Interviewer: How does an antibody grip a mostly helical surface where charged and polar groups lie among hydrophobic side chains? That is the problem posed by this site on an acyl carrier protein from Eubacteriales.

The target sequence: MSIKNEILTLIKSKTKLSSSVTETTHLYKDLHFDSLSYVSLLMAVENHFNVTIGLPEMGRCLVVGQMIELVEEKIRRE

The starting antibody Fv: VH: QVQLQQSDAELVKPGASVKISCKASGYVSTRLPVHWAKQKPEQGLEWIGYIRPNNDETKYNEKFKGKATLTADKSSSTAYMQLNSLTSEDSAVYFCKRNSLGHWGQGTTLTVSS VL: DIQMTQSPASLSVSVGETVTITCRASENINGFLAWYQQKQGKSPQLLVYAGDLLADGVPSRFSGSGSGTQYSLKINSLQSEDFGSYYCQHFKNNPWTFGGGTRLEIK

Modelled complex:
């Protein structure tokens, strides 16, 4: 599945850091996201995959791997 | 492992239409788009468009509007591309691909000759 | 439409050499760039995505670089299995255009 690769692309498009983005990367601590850039990323993810990420789920996507798992779960549940 | 199986090669006459299929062999979400591309032997790849099966959302490269029509049958996990008013310029290999960075089908060769 | 200008169109090189293939986008594509390898008679295979991220299973002698409008694929220490065609593609917006391709042939 290409979901991981597409999420990594979306994340890199929202940061100017040139360091590697991996599944263990923390959006705030490692990429210096703030609440606005995080919400912007979540909206981009929602639009790209045609899924909904609700308020209870927003706190569970702070690590890249967690976001990948959540999106994969939502894609699978159709 | 999900694989995309495309329909067999086609030999058709100018002016005809053809419908190429792209069937997933395992479970795939209908939320992920199926992309289509054209490749002529002496030329590169051209993106035709995509369809998202769950809501029939389509997008077309403007160059292929009127030439190609994309549809999907969710119950059979199959996407289709119909090509209309065929000319020799439509002779090519056509690929389907799951999502933007996903797996490609094996290709379907279309030959348009009189 | 975003145009992708890929160069060179072909290369004739020997095993062990290092090659670089470039793609220039007519507009900023913000890292929405993939590189594909295509062997004769086969479907394209993803090598690099997001401009510089290596796809799973791709040998480390492949690397991508670039940002904005300029992107490169580098193949270090070419192996016999690396000959074939290479394409870049942007996927920033409709249409998702490909570069013209690079045919990599054995010298």
């Amino acid at each position: 599945m290409s979901i991981k690769n597409e999420i990594l692309t979306l994340i890199k498009s929202k940061t100017k850091l040139s360091s590697s983005v991996t599944e263990t990367t923390h959006l705030y601590k490692d990429l210096h996201f703030d609440s606005l850039s995080y919400v912007s990323l979540l909206m981009a993810v929602e639009n790209h995959f045609n899924v909904t990420i609700g308020l209870p789920e927003m706190g569970r996507c702070l690590v890249v791997g967690q976001m990948i798992e959540l999106v994969e779960e939502k894609i699978r549940r159709e | 492992q999900v694989q995309l199986q495309q329909s067999d090669a086609e030999l058709v006459k100018p002016g005809a239409s053809v419908k190429i299929s792209c069937k997933a062999s395992g479970y795939v979400s209908t939320r992920l788009p199926v992309h289509w591309a054209k490749q002529k032997p002496e030329q590169g790849l051209e993106w035709i468009g995509y369809i998202r099966p769950n809501n029939d959302e389509t997008k077309y490269n403007e160059k292929f509007k009127g030439k190609a029509t994309l549809t999907a049958d969710k119950s059979s996990s199959t996407a289709y591309m119909q090509l209309n008013s065929l000319t020799s310029e439509d002779s090519a290999v056509y690929f389907c691909k799951r999502n933007s960075l996903g797996h490609w089908g094996q290709g379907t060769t279309l030959t348009v000759s009189s | 439409d975003i145009q992708m200008t890929q160069s060179p169109a072909s290369l004739s090189v020997s095993v062990g050499e290092t090659v670089t293939i470039t793609c220039r986008a007519s507009e900023n594509i913000n890292g929405f760039l993939a590189w594909y390898q295509q062997k004769q008679g086969k479907s394209p295979q993803l090598l690099v995505y997001a401009g510089d991220l290596l796809a799973d299973g791709v040998p480390s002698r492949f690397s991508g670089s670039g940002s904005g409008t300029q992107y490169s694929l580098k193949i270090n220490s070419l192996q016999s299995e690396d000959f074939g065609s290479y394409y870049c593609q942007h996927f920033k917006n409709n249409p998702w255009t490909f570069g013209g391709g690079t045919r990599l042939e054995i010298k």

Designer: It has to find partners for the polar groups while covering the greasy ones. The structures and binding effects here, however plausible, are computed rather than measured. Numbering runs sequentially along each chain; antibody residues are marked heavy or light, and the others belong to the target.

Interviewer: What does the replacement light D52R do?

Designer: Light D52, in CDR-L2, forms a salt bridge with K12. With arginine, predicted affinity decreases sharply, and the complex cannot be modelled reliably. Reversing the charge probably turns an attraction to that lysine into repulsion.

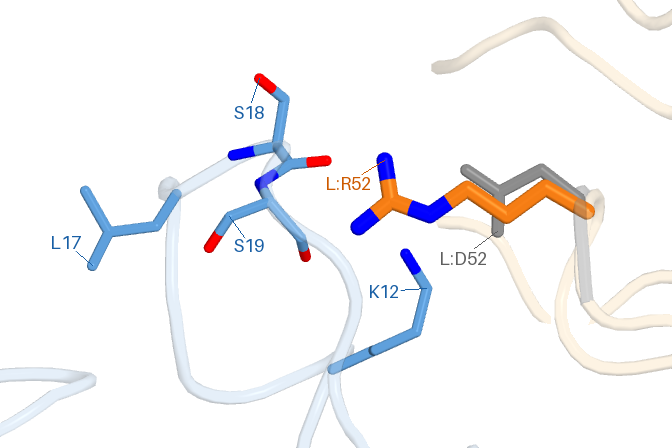
Light D52R, overlaid on the baseline pose near K12 and S19, with the old side chain gray, the new one orange and target residues blue. These views use one predicted model apiece and draw its polar contacts as dashes; only those that persist from model to model count as bonds in the text.

Interviewer: And heavy S100V + light D52E + light L53I?

Designer: The backbone of heavy S100 hydrogen-bonds to E6, light D52 pairs with K12, and light L53 rests against L8 and K12. Predicted binding is greatly reduced, leaving no trustworthy pose. The light replacements preserve charge and hydrophobicity, so shape may matter, but the valine could equally be responsible.

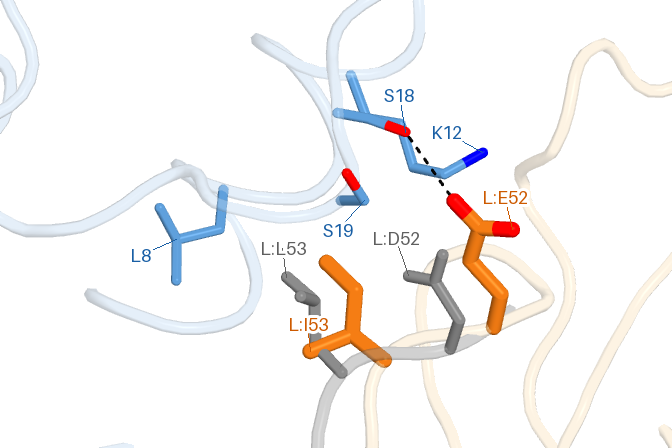
Light D52E + light L53I beside target L8 and K12.

Interviewer: How does heavy Y27E + heavy S29W + light Y49L fare?

Designer: In CDR-H1, heavy Y27 and heavy S29 hydrogen-bond to E78 and to the backbones of R76 and I75, respectively. Light Y49, a framework residue, bonds to N5 and touches L8. The modelled interface deteriorates severely, and no clear arrangement emerges. Possible causes include an acid near E78, crowding by tryptophan and loss of the bond to N5.

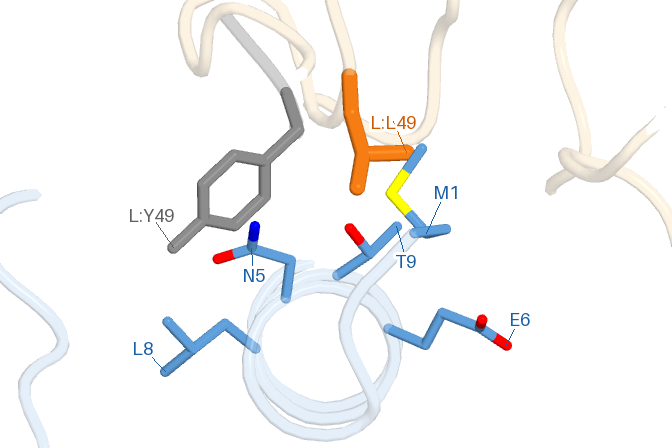
Light Y49L with target N5, L8 and T9.

Interviewer: What about heavy S29N + heavy S100L + light L53G?

Designer: Heavy S29 contacts I75 and E78, heavy S100 bonds to E6, and light L53 covers L8 and K12. This candidate shows a large decrease in predicted affinity, and its placement is uncertain. Glycine removes a packing side chain, while the larger residues may not fit where the serines sit.

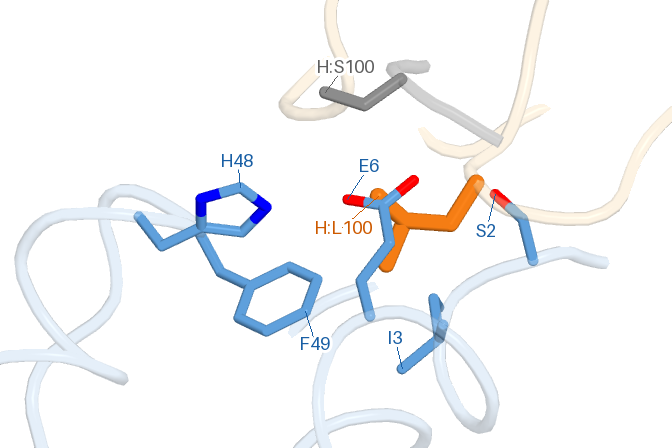
Heavy S100L, superimposed on the baseline pose near I3, E6 and H48.

Interviewer: What happens with heavy T30K + heavy L101Q + light F91I?

Designer: Heavy T30 holds E78 through side chain and backbone, heavy L101 lies against N5 and E6, and light F91 leans on T9. Predicted binding is reduced. The lysine keeps only the backbone bond to E78, and the isoleucine scarcely reaches T9. The glutamine retains its backbone bond to E6 and adds a bond to T9, while heavy S100 gains one to E6. These polar gains apparently fail to repay the lost contacts.

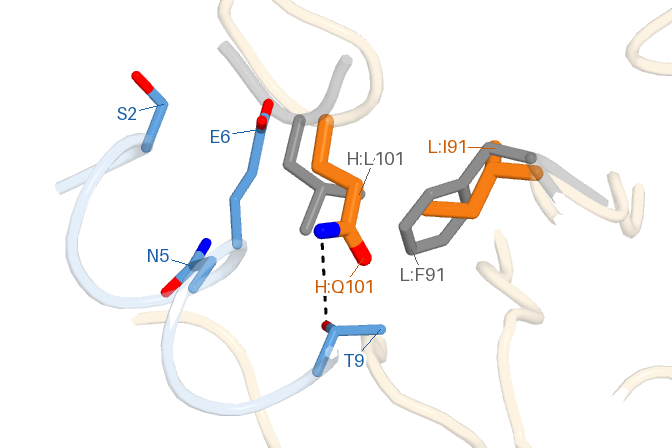
Heavy L101Q + light F91I around target N5, E6 and T9.

Interviewer: Where does heavy R31I + heavy R52L + light L53I lead?

Designer: Heavy R31 and heavy R52 hydrogen-bond to the backbones of N50 and H48, respectively, and light L53 meets L8 and K12. Predicted affinity decreases steeply, with no dependable structure to inspect. Hydrocarbon side chains cannot donate the arginines' hydrogen bonds, which is a plausible cause, although no replacement is isolated.

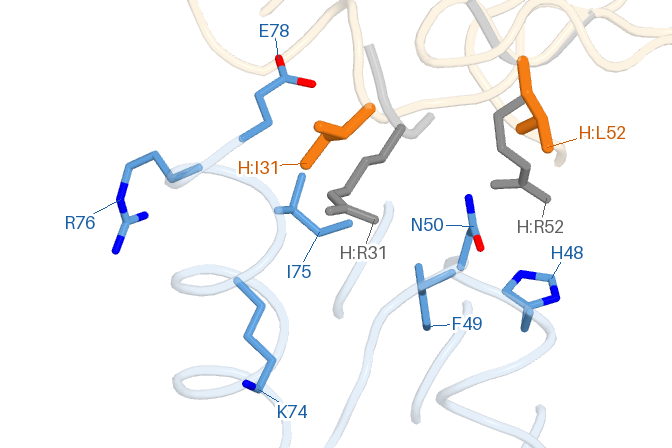
Heavy R31I + heavy R52L, placed on the baseline pose near H48, N50 and E78.

Interviewer: Suppose the candidate is heavy Y27D + heavy G102S + light N30K?

Designer: Heavy Y27 engages R76 and E78, the backbone of heavy G102 bonds to S2, and light N30 bonds to the backbone of S13. Here the modelled interface deteriorates greatly, and the new contacts are uncertain. Aspartate may repel E78, and losing glycine could restrict the shape of CDR-H3. The starting design is still the baseline.

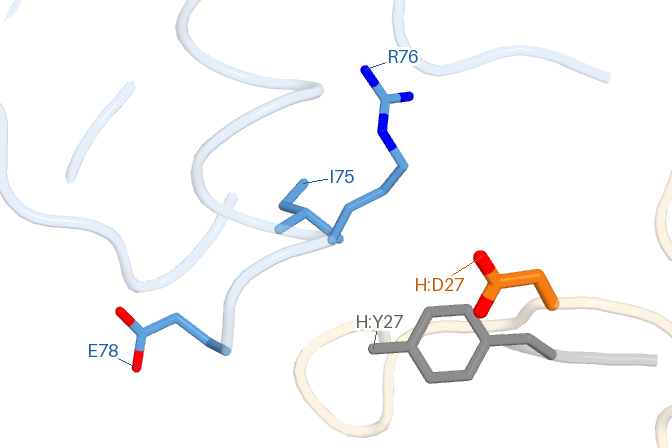
Heavy Y27D alongside target I75, R76 and E78.

Interviewer: How about heavy S100D + light G31N + light F91I?

Designer: Heavy S100 has its backbone bond to E6, light G31 just grazes T9, and light F91 sits against T9. Predicted affinity increases, making this the baseline. The aspartate keeps the backbone bond and nestles against E6 and H48, while light N31 bonds to the backbone of K12. That added reach may outweigh the losses: light I91 has no lasting contact, heavy N99 stops packing against E6, and light N30 loses its bond to S13. The credit cannot be divided among the replacements.

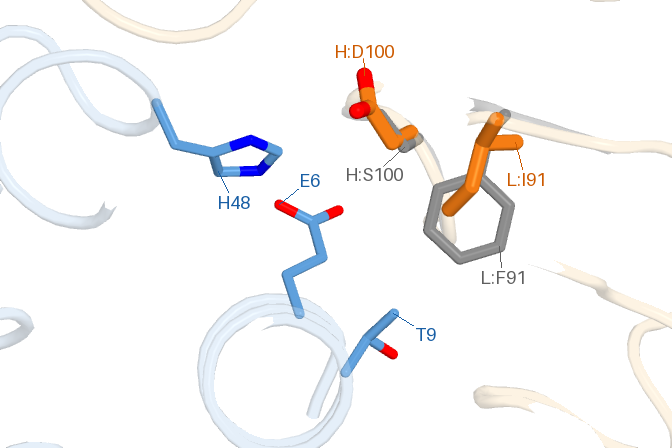
Heavy S100D + light F91I with target E6, T9 and H48.

Interviewer: From that baseline, what does heavy R31N do?

Designer: Heavy R31 bonds to the backbone of N50 and, through its own backbone, to E78. Predicted binding is strongly reduced. Asparagine reaches the backbones of F49 and N50 and still touches E78, but both it and heavy S29 lose their bonds to that glutamate. Arginine's length and positive charge probably suit the target's acidic end.

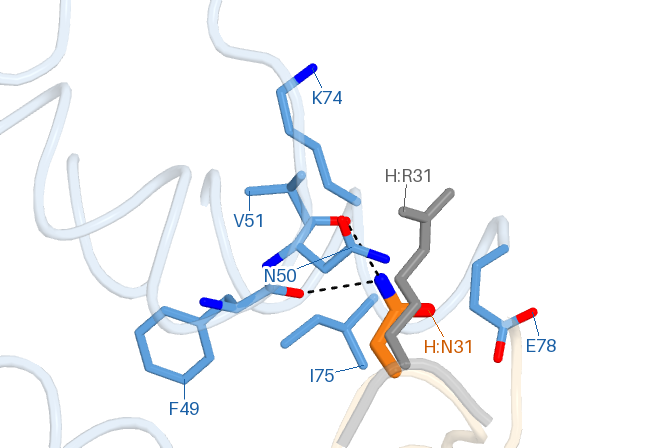
Heavy R31N near target F49, N50 and E78.

Interviewer: And heavy L32F + heavy G102Q + light A50D?

Designer: Heavy L32 fits against I3, F49 and I75, heavy G102 now only brushes S2 and E6, and light A50 sits against T9 and K12. There is a major decrease in predicted affinity, and the pose is unresolved. Phenylalanine may overfill the hydrophobic patch, or aspartate may bury a charge where a methyl group fits.

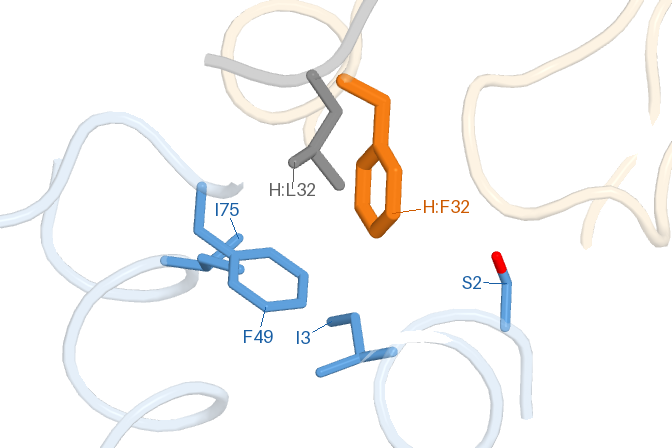
Heavy L32F, overlaid on the baseline pose among I3, F49 and I75.

Interviewer: What comes of light N31Y + light A50E + light L53W?

Designer: Light N31 bonds to the backbone of K12, light A50 touches T9 and K12, and light L53 covers L8. The modelled interface deteriorates drastically, without a credible docking arrangement. Each replacement adds bulk against the same helix, so crowding is a reasonable guess.

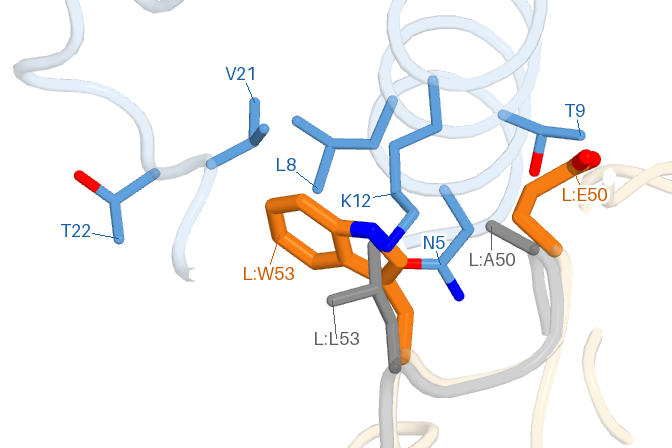
Light L53W + light A50E, set on the baseline pose near L8, T9 and K12.

Interviewer: How does heavy Y27E + light Y49S + light L53Y compare?

Designer: Heavy Y27 now merely skims I75, R76 and E78. Light Y49 bonds to N5 and shares L8 with light L53. Predicted binding is much reduced, and the antibody cannot be placed with confidence. Serine probably leaves N5 and L8 uncovered, though the other replacements may contribute.

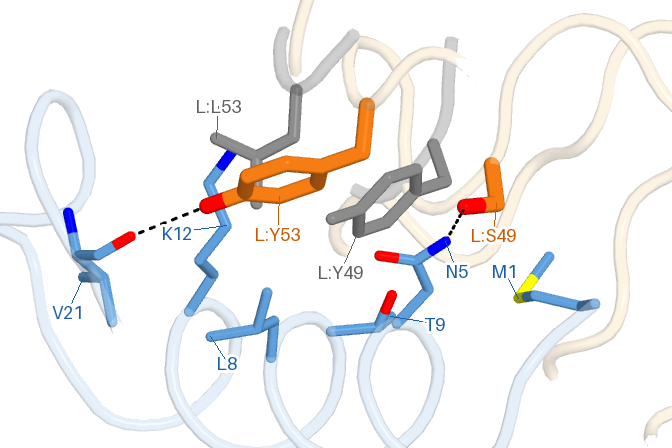
Light L53Y + light Y49S facing target N5, L8 and K12.

Interviewer: What about heavy D100S + light I91F + light P95I?

Designer: Heavy D100 contacts E6 and H48, while light I91 and light P95, in CDR-L3, have no persistent target contact. The modelled interface improves, and this becomes the baseline. The restored serine keeps the backbone bond to E6, and the restored phenylalanine meets T9 again. Heavy S29 gains contacts with I75, and heavy T30 with E78, though heavy R31 loses its bond to E78 and heavy L32 leaves F49. Light I95 makes no stable contact, so any contribution is presumably indirect.

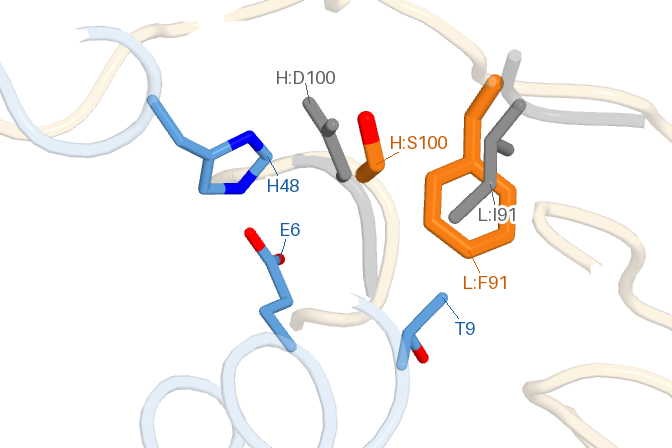
Heavy D100S + light I91F beside target E6, T9 and H48.

Interviewer: What does light F91Q do alone?

Designer: The ring of light F91 lies against T9. With glutamine, predicted affinity decreases. The new side chain only grazes M1, E6 and H48, and heavy L101 loses its hold on N5 and E6. Contacts appear elsewhere, including a bond from light N93 to N47. The ring may therefore help seat the neighbouring heavy loop as well as cover T9.

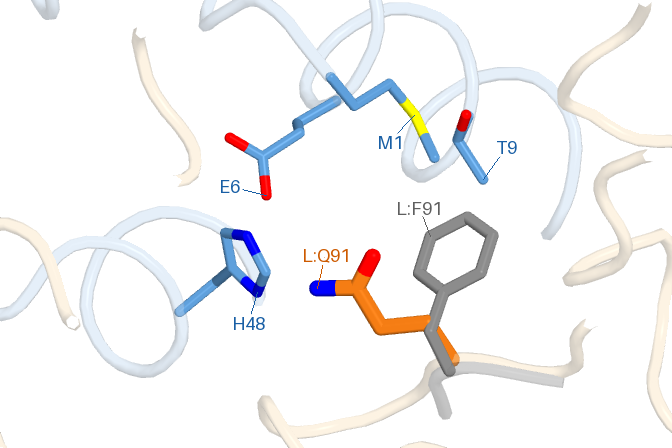
Light F91Q with target M1, E6, T9 and H48.

Interviewer: And heavy N99M?

Designer: Heavy N99, in CDR-H3, hydrogen-bonds to S2 and touches E6. Predicted binding is improved, and the replacement is kept. Methionine gives up that bond and settles against I3, E6 and F49. Its flexible, nonpolar side chain likely gains more by covering this hydrophobic patch than asparagine does from a polar contact.

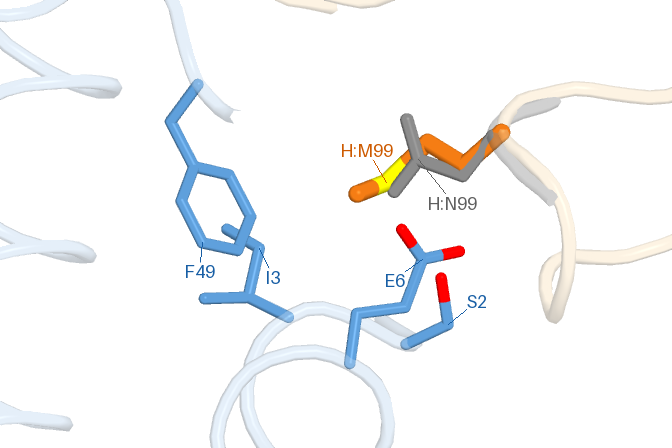
Heavy N99M among target S2, I3, E6 and F49.

Interviewer: Which design is best overall?

Designer: The one carrying heavy N99M + light G31N + light P95I. Its predicted affinity increases greatly over the start, and its interface is modelled with confidence.

Its sequence: VH: QVQLQQSDAELVKPGASVKISCKASGYVSTRLPVHWAKQKPEQGLEWIGYIRPNNDETKYNEKFKGKATLTADKSSSTAYMQLNSLTSEDSAVYFCKRMSLGHWGQGTTLTVSS VL: DIQMTQSPASLSVSVGETVTITCRASENINNFLAWYQQKQGKSPQLLVYAGDLLADGVPSRFSGSGSGTQYSLKINSLQSEDFGSYYCQHFKNNIWTFGGGTRLEIK

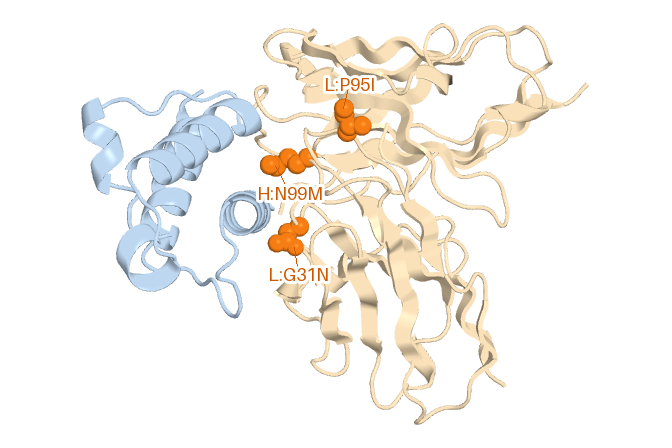
The final complex, with the target pale blue, the binder pale orange and side chains that differ from the start as orange spheres.

Interviewer: So what does this target want from a binder?

Designer: The predictions favor methionine at heavy 99 against I3 and F49, an aromatic ring at light 91 against T9, aspartate at light 52 opposite K12, and arginine at heavy 31 near N50 and E78. Single replacements support each preference.

Less directly, they favor light N31 bonding to the backbone of K12, with light F32, light Y49, small light A50, light L53 and heavy L101 lining the helix from N5 to S13. Heavy S29 and heavy T30 offer hydroxyls to E78, heavy L32 covers I75, and heavy R52 reaches the backbone of H48. The predictions argue against a positive charge facing K12 and, with less certainty, against acids at heavy 27 or light 50, extra bulk along the helix, and hydrocarbons in place of those heavy-chain arginines.